Client: The target is a bacterial Tox-PAAR-like domain-containing protein, with this sequence: MFPASTKQAGQCFAFPDVCKTPSPGGPVPIPYPNIGMVMQVQQESTKVKFAGKGAVTKKSKMNRSQGDEAGTAGGVVSNQNMGPVAYKQGSDKVKVEGQPTQHLTAMTGHNGSNANMPAGLQVVPSQVRVLVGL

The starting nanobody, numbered sequentially along the chain, is: QVQLQESGGGLVQAGGSLRLSCKASGITLRTNPVTWYRQAPGKERELVALITIYDHTKTVDSVKGRFTISRDNVQNTVYLEMNNLKPEDTAVYYCNAFDPDRLPTYWGQGTQVTVSS

The predicted pose of the binder on its target:
């Protein structure tokens, strides 16, 4: 059983989010952290709440991320920095509005829809009262 | 000042075991998530394992069933128990601690693990 993700709070983390970074000799690839703040999620459920806040599902998405701001020449895969963070899988057992609910340790893709770093996780819980099975 | 210190690395034969430690000062690991990463020569640092403040754990598929992450809140230390080691596990292992109020940028210096065939 894992704490369910909600719009209340939470953080998703990935490393390395490799972005091309301006330098005197031209852009160089630099590894950055990438953090998605779950409170900034869009398309959370408006019908189902966990601990009083909208449930986060596989459909939900953080439109921006933090950590790679200096990588202004863009991710080596996604060609952007500060890009979206999206959930990849979620619970097989609990669905909200037909979509897998997300949770602590849920997998995420970072910095772009074609994720620049596809191996991220929710590492900080949104809340601790409502637990979901996987 | 936050400091993380990894230890317990070394040379081991394939099939052997090691226990890595990540001891913290300046930050309490009981209230912060901790991850282990590893970096092989010429490769990017990659996630190995996570432990949350509620002792939920996650390990990546390549080490699933072989590696176990745990925490000792009295010693302010997180462990990585590595069993059935393979040459592909050869890397420098780093721990990383999160601060929920800012970027999770606290890294240790790393400890070398070398697995010989």
């Amino acid at each position: 059983m894992f704490p369910a993700s909600t719009k209340q709070a939470g953080q998703c983390f990935a490393f390395p989010d490799v972005c091309k970074t301006p330098s005197p000799g031209g852009p160089v690839p630099i590894p950055y952290p990438n953090i998605g703040m779950v409170m900034q999620v869009q398309q959370e459920s408006t019908k189902v709440k966990f601990a009083g806040k909208g449930a986060v599902t596989k459909k939900s998405k953080m439109n921006r991320s933090q950590g790679d701001e200096a990588g202004t020449a863009g991710g080596v895969v996604s060609n952007q920095n500060m890009g979206p963070v999206a959930y990849k899988q979620g619970s097989d057992k609990v669905k909200v509005e037909g979509q897998p609910t997300q949770h602590l340790t849920a997998m995420t893709g970072h910095n772009g829809s074609n994720a620049n770093m596809p191996a991220g996780l929710q590492v900080v819980p949104s809340q601790v009262r409502v637990l979901v099975g996987l | 000042q936050v400091q993380l210190q990894e230890s317990g690395g070394g040379l081991v034969q394939a099939g052997g075991s090691l226990r890595l430690s990540c001891k913290a000062s300046g930050i309490t690991l009981r209230t912060n998530p901790v991850t282990w990463y590893r970096q092989a020569p010429g490769k990017e640092r990659e996630l190995v394992a996570l432990i949350t403040i509620y002792d939920h754990t996650k390990t990546v598929d390549s080490v699933k069933g072989r590696f176990t992450i745990s925490r000792d809140n009295v010693q302010n230390t997180v462990y990585l128990e590595m069993n059935n080691l393979k040459p592909e596990d050869t890397a420098v292992y780093y721990c990383n601690a999160f601060d929920p109020d800012r970027l999770p940028t606290y890294w240790g210096q790393g400890t070398q693990v070398t697995v010989s065939s």

Consultant: Every structure and binding outcome we discuss comes from a prediction model rather than a measurement.

Client: What does D55->G + P100->K do in the nanobody?

Consultant: Computed binding goes up sharply, and this variant becomes the parent. Position 55 in CDR2 has no consistent target contact with either residue. In CDR3, K100 keeps proline's backbone hydrogen bond to target Q11 and its packing on target V124. The new contacts lie in CDR2, where Y54 reaches target P125 and H56 reaches target L104. Glycine may let that loop settle closer, but neither substitution is tested alone.

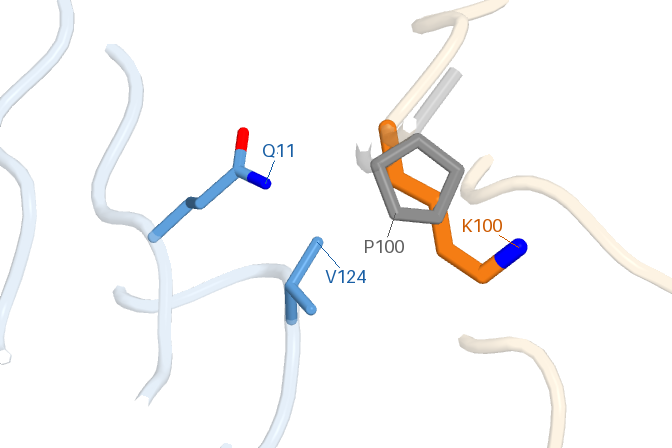
P100->K beside target Q11 and V124, with the old side chain gray, the new one orange and target residues blue. The close-ups each come from a single predicted structure, whose polar contacts are dashed; the text counts only contacts that most of the models share.

Client: How about P33->Y + T52->Y?

Consultant: Computed binding goes down a long way, and the model finds no reliable pose. In the parent, P33 in CDR1 rests on target V123, and T52 in CDR2 on target L104. Both are compact, so two aromatic rings may simply not fit.

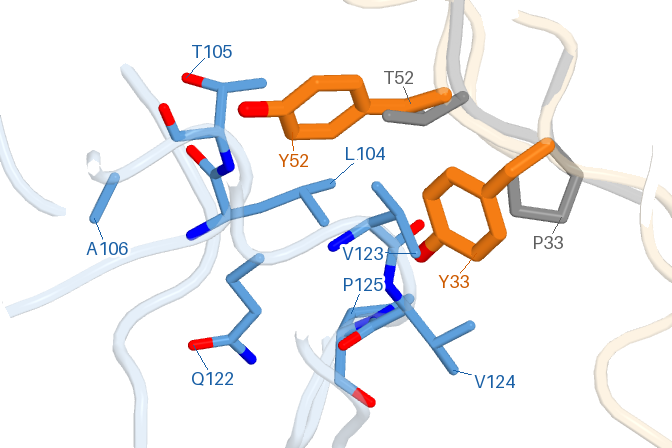
P33->Y + T52->Y laid onto the parent's pose, near target L104, V123 and P125.

Client: What happens with L50->M alone?

Consultant: It brings a large drop in computed binding. L50 in CDR2 lies against L121 and V123, on a target strand. Methionine keeps both and adds target T105, so the contacts don't explain the loss. Perhaps branched leucine fits this hydrophobic patch better than a longer, more flexible chain.

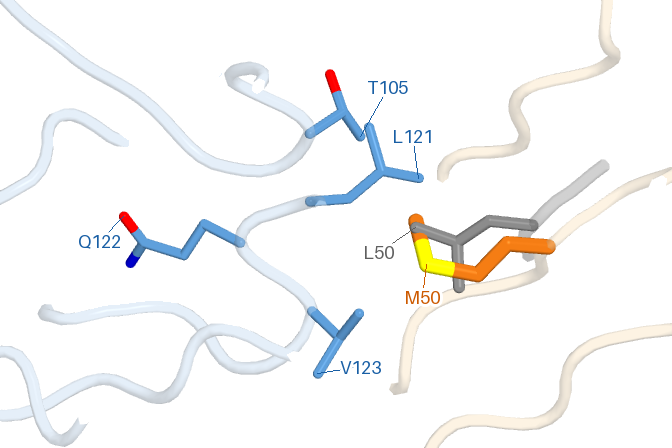
L50->M with target T105, L121, Q122 and V123.

Client: And K58->R + D101->R?

Consultant: Computed binding goes down. K58 in CDR2 packs against target T105 and L121. Arginine instead hydrogen-bonds to that threonine's backbone and leans on target M107, while binder H56 loses target L104. Position 101 in CDR3 has no lasting contact either way. The hydrogen bond may not repay the lost packing, though the charge reversal at 101 could also matter.

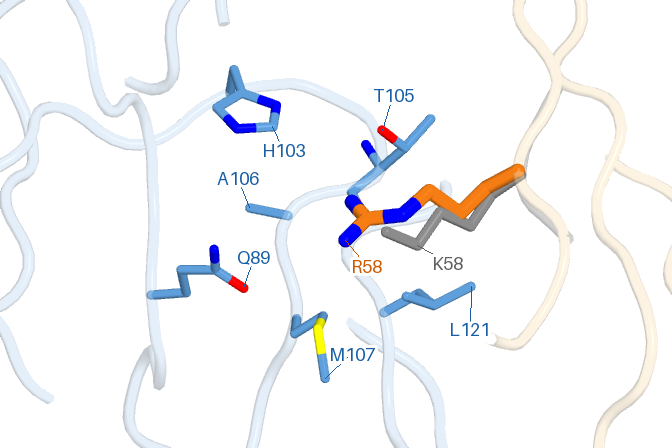
K58->R among target residues including T105, M107 and L121.

Client: What do you see for P33->K + Y54->R?

Consultant: A steep fall in computed binding, with no dependable placement of the nanobody. The parent's P33 covers target V123, and its Y54 covers target P125 and V128. Those partners are nonpolar and probably offer little to two positive charges.

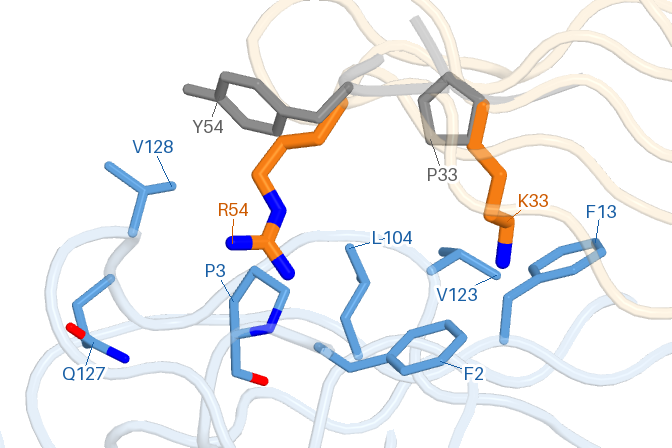
P33->K + Y54->R overlaid on the parent's pose, near target residues including V123 and V128.

Client: How does T52->K + K58->R fare?

Consultant: Computed binding goes far down, and the pose becomes uncertain. The parent uses these positions to touch target L104, T105 and L121. K58->R retained a pose when paired with D101->R, which casts suspicion on a long, charged lysine beside target L104, without isolating it.

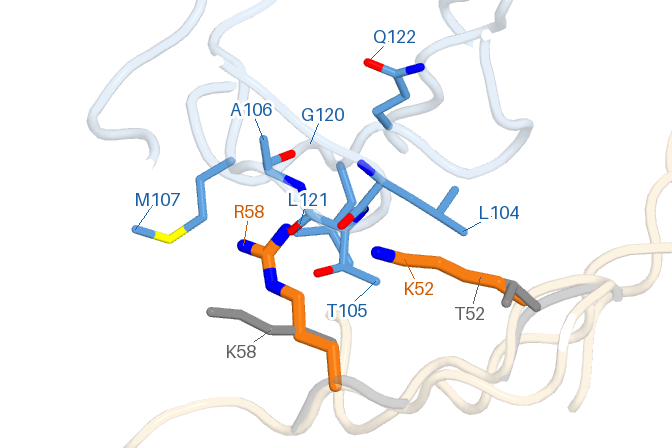
T52->K + K58->R placed on the parent's pose, near target L104, T105, M107 and L121.

Client: What about T52->D + L103->S?

Consultant: Computed binding drops heavily, and no convincing complex emerges. Aspartate would put a charge where threonine meets target L104, and shedding its water there is probably costly. L103 in CDR3 only grazes target Q11, I35 and Q66 in the parent, but serine removes hydrophobic bulk and could contribute too.

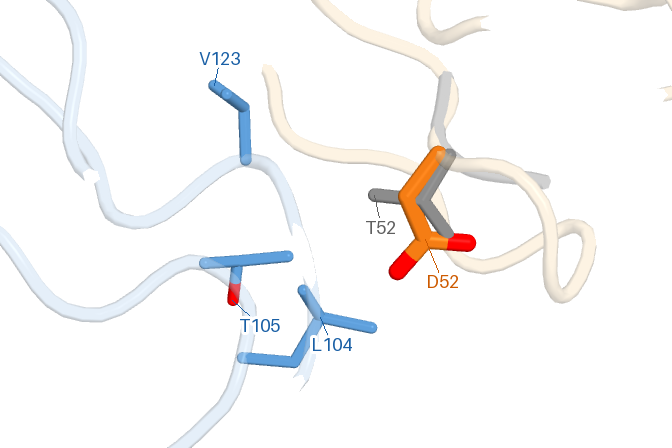
T52->D laid onto the parent's pose, beside target L104, T105 and V123.

Client: What comes of Y54->A + K100->R?

Consultant: Computed binding goes down greatly, leaving no trustworthy pose. Alanine lacks the reach of tyrosine toward target P125 and V128. Arginine keeps lysine's charge and could in principle make the same backbone bond to target Q11, so I suspect the lost bulk at 54, although either could be responsible.

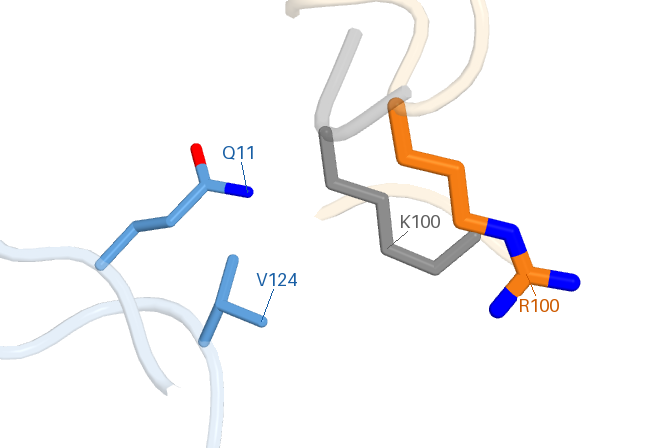
K100->R overlaid on the parent's pose, with target Q11 and V124.

Client: And T105->D, at the nanobody's own position 105?

Consultant: That single substitution sends computed binding far down, and the model cannot place the binder with confidence. This CDR3 threonine packs against target F13. Aspartate gives up the methyl group and brings a negative charge beside an aromatic ring, which is likely a poor match.

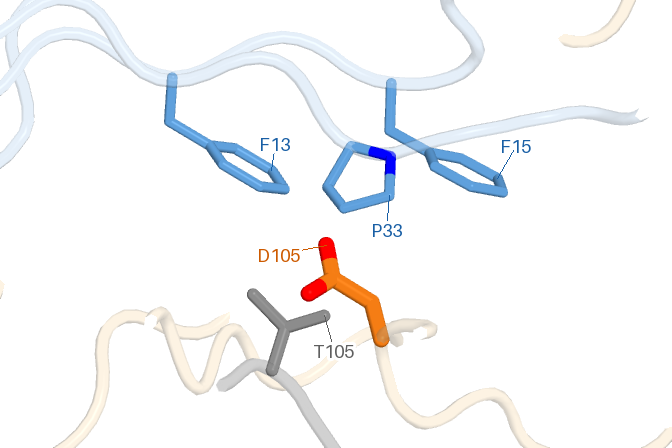
Binder T105->D with target F13, F15 and P33.

Client: What is the outcome of L50->A + Y54->R?

Consultant: Computed binding goes down, though a pose survives. A50 only brushes target L121 and loses V123, which binder T52 now touches. R54 holds target V128 but not P125, and framework Y37 loses target F13. Thinner hydrophobic coverage is a plausible cause. Still, this pair costs less than L50->M, so position 50 may tolerate a gap better than an ill-fitting chain.

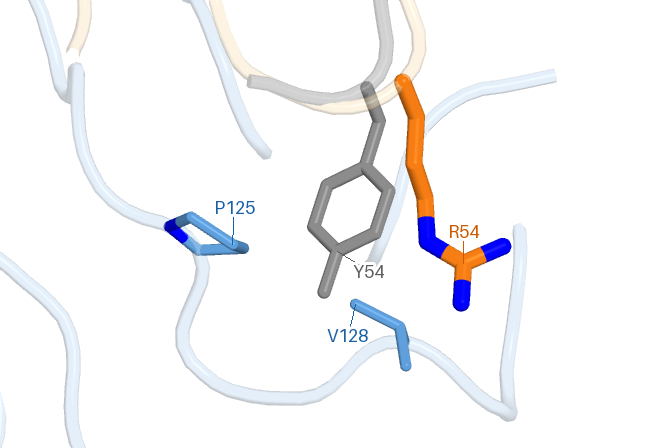
Y54->R beside target P125 and V128.

Client: Does T57->V change anything?

Consultant: Computed binding stays about level, and the parent is kept. Threonine and valine have similar shapes, and at this CDR2 position both only skim target F2 and T105. The hydroxyl apparently matters little.

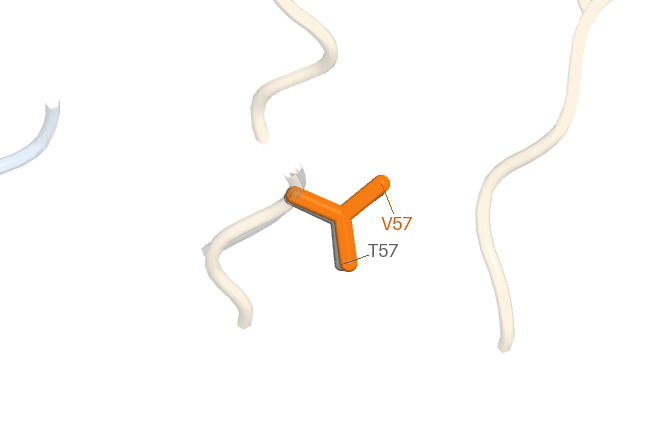
T57->V, with no target residue close enough to be drawn.

Client: What about F98->L?

Consultant: Computed binding goes up, making this the new parent. F98 in CDR3 packs against target Q11, F13, I35, V123 and V124, whereas leucine only lightly touches Q11, I35 and V123. Meanwhile, binder L103 settles onto target I35. The smaller residue may let the loop repack, but the contacts alone don't account for the gain.

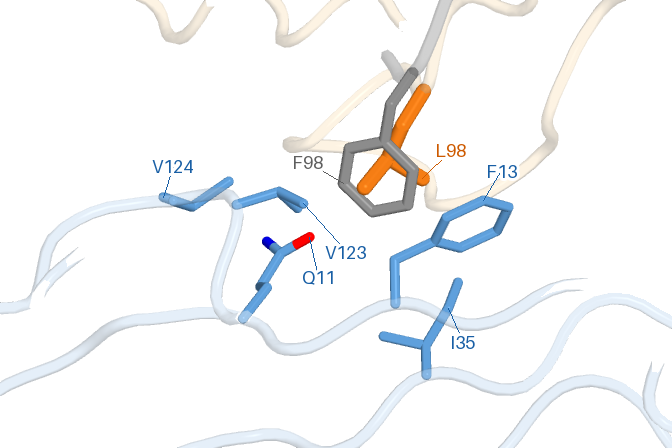
F98->L among target Q11, F13, I35, V123 and V124.

Client: On that parent, how does K58->H + L103->F do?

Consultant: Computed binding goes down substantially. Histidine keeps target L121 but loses target T105. F103 leaves target I35 for Q11 and M37, and framework E44 loses target P16. The two rings may shift the binder's seating, with neither reproducing the packing of the chain it replaces.

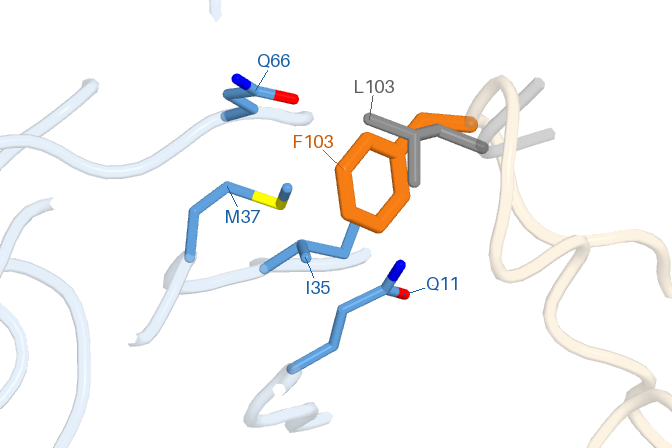
L103->F with target Q11, I35, M37 and Q66.

Client: And T52->L + L103->I?

Consultant: The fall in computed binding is large. Both new residues keep their old partners and add one: L52 touches target L104 and V123, and I103 touches target I35 and M37. Elsewhere, however, binder Y37 loses target F13, L47 loses target L121, and L50 loses target V123. I infer that the local gains come from prying the wider interface apart.

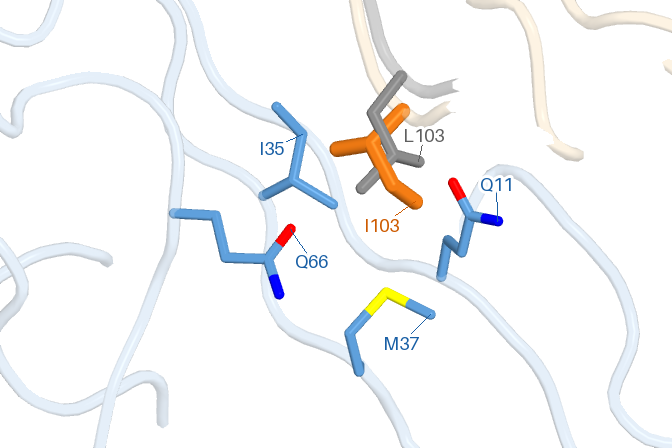
L103->I with target Q11, I35, M37 and Q66.

Client: What does Y54->A + K100->L give?

Consultant: Much lower computed binding, and no credible pose. The parent's Y54 lies on target P125 and V128, while K100 meets target Q11 and V124. Leucine should be chemically compatible with that valine. Both variants carrying A54 lose their pose, which suggests 54 needs some bulk, though both also replace K100.

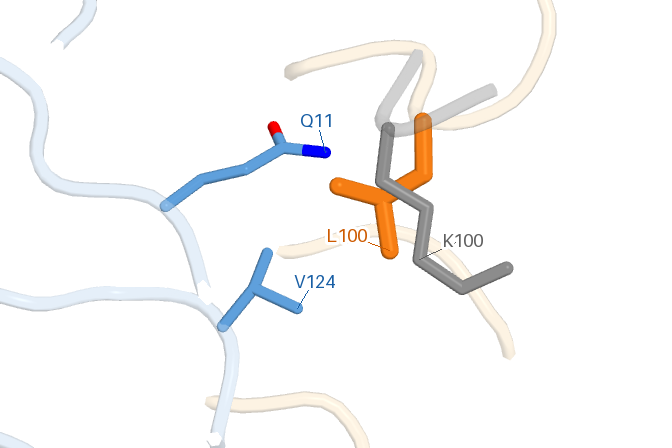
K100->L laid onto the parent's pose, beside target Q11 and V124.

Client: How about L50->Y + Y54->F?

Consultant: Computed binding goes down sharply, with the pose again unresolved. Phenylalanine removes only a hydroxyl from the ring facing target P125 and V128. Tyrosine at 50 adds considerable bulk against target L121 and V123, where even methionine is costly, so crowding there seems the likelier cause.

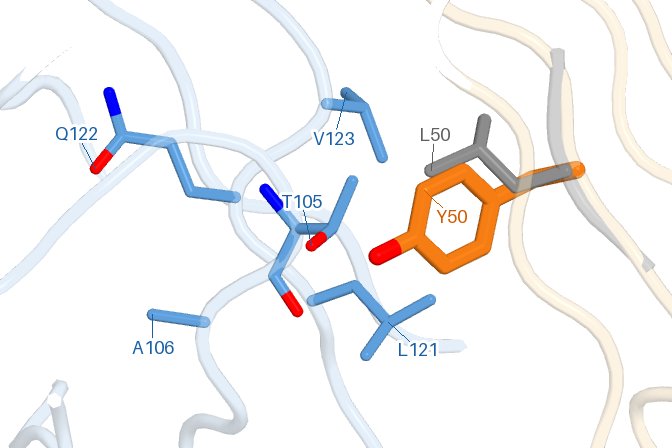
L50->Y placed on the parent's pose, near target T105, L121 and V123.

Client: What happens with G55->D + K100->P?

Consultant: Computed binding goes down when these starting residues return. Position 55 still has no regular partner, P100 keeps the backbone bond to target Q11 and the packing on V124, and binder N96 gains target F13. The contacts don't explain the decline. It agrees with the first variant in favoring G55 and K100 as a pair, perhaps through loop shape or charge.

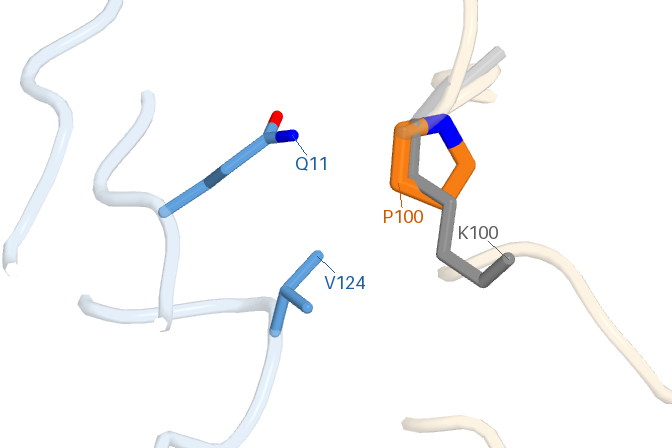
K100->P beside target Q11 and V124.

Client: And Y54->L + L98->F?

Consultant: Computed binding goes up, and this variant replaces the parent. L54 covers target P125 and V128 as tyrosine did, with a smaller, wholly nonpolar side chain. F98 again packs on target Q11, F13, I35 and V123, while binder Y37 loses target F13 and L103 loses target I35. Since leucine at 98 was preferred alongside Y54, the gain probably comes from L54 or from how the two positions combine.

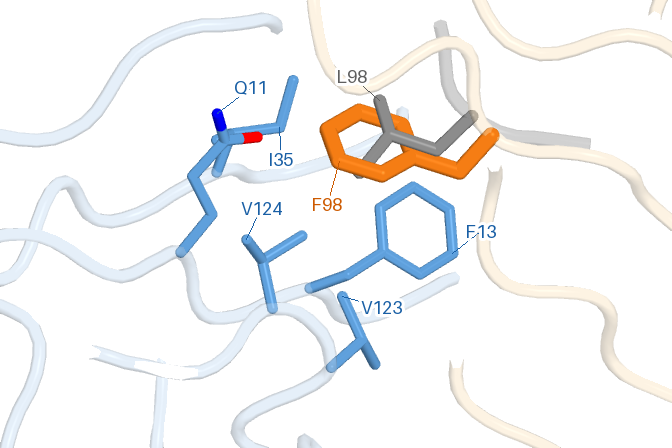
L98->F among target Q11, F13, I35, V123 and V124.

Client: Which design is best overall?

Consultant: That last variant, which differs from the start by Y54->L + D55->G + P100->K. Its computed binding is far higher than the starting design's, and its interface is predicted with confidence. The sequence is: QVQLQESGGGLVQAGGSLRLSCKASGITLRTNPVTWYRQAPGKERELVALITILGHTKTVDSVKGRFTISRDNVQNTVYLEMNNLKPEDTAVYYCNAFDKDRLPTYWGQGTQVTVSS

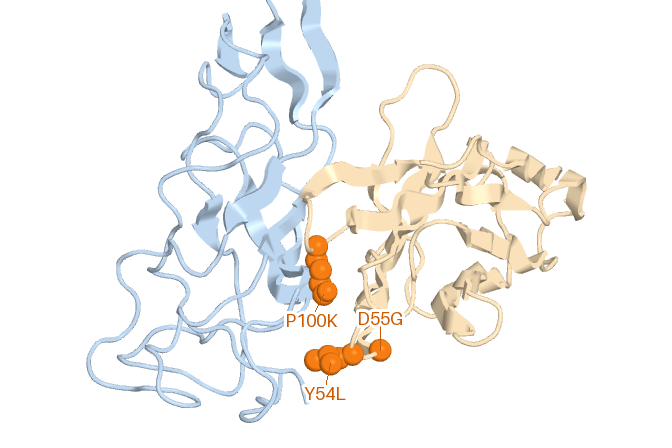
The whole final complex, with the target pale blue, the binder pale orange and side chains that differ from the start as orange spheres.

Client: What does this target want from a binder?

Consultant: The predictions favor closely fitted, largely nonpolar coverage of its strands and neighboring loops. Around target L121 and V123, that means compact P33, leucines at 47 and 50, and the long chain of K58. Small, uncharged T52 suits target L104, and L54 suits target P125 and V128. H56 hydrogen-bonds to the backbone of target M1 and packs on F2, P3 and L104.

In CDR3, they favor a hydrophobic residue at 98, either phenylalanine or leucine depending on the rest of the design, and threonine at 105 against target F13. K100 bonds through its backbone to target Q11 and is favored together with G55. Framework Y37, R45 and W107 pack on target F15, though no variant tests them.

The predictions argue against aspartate at binder 105 and methionine at 50. From paired substitutions, and so less certainly, they discourage bulk or charge at 33 and 52, alanine or arginine at 54, and replacing L50, K58 or L103. An added contact is no guarantee of better computed binding here, especially when it displaces packing elsewhere.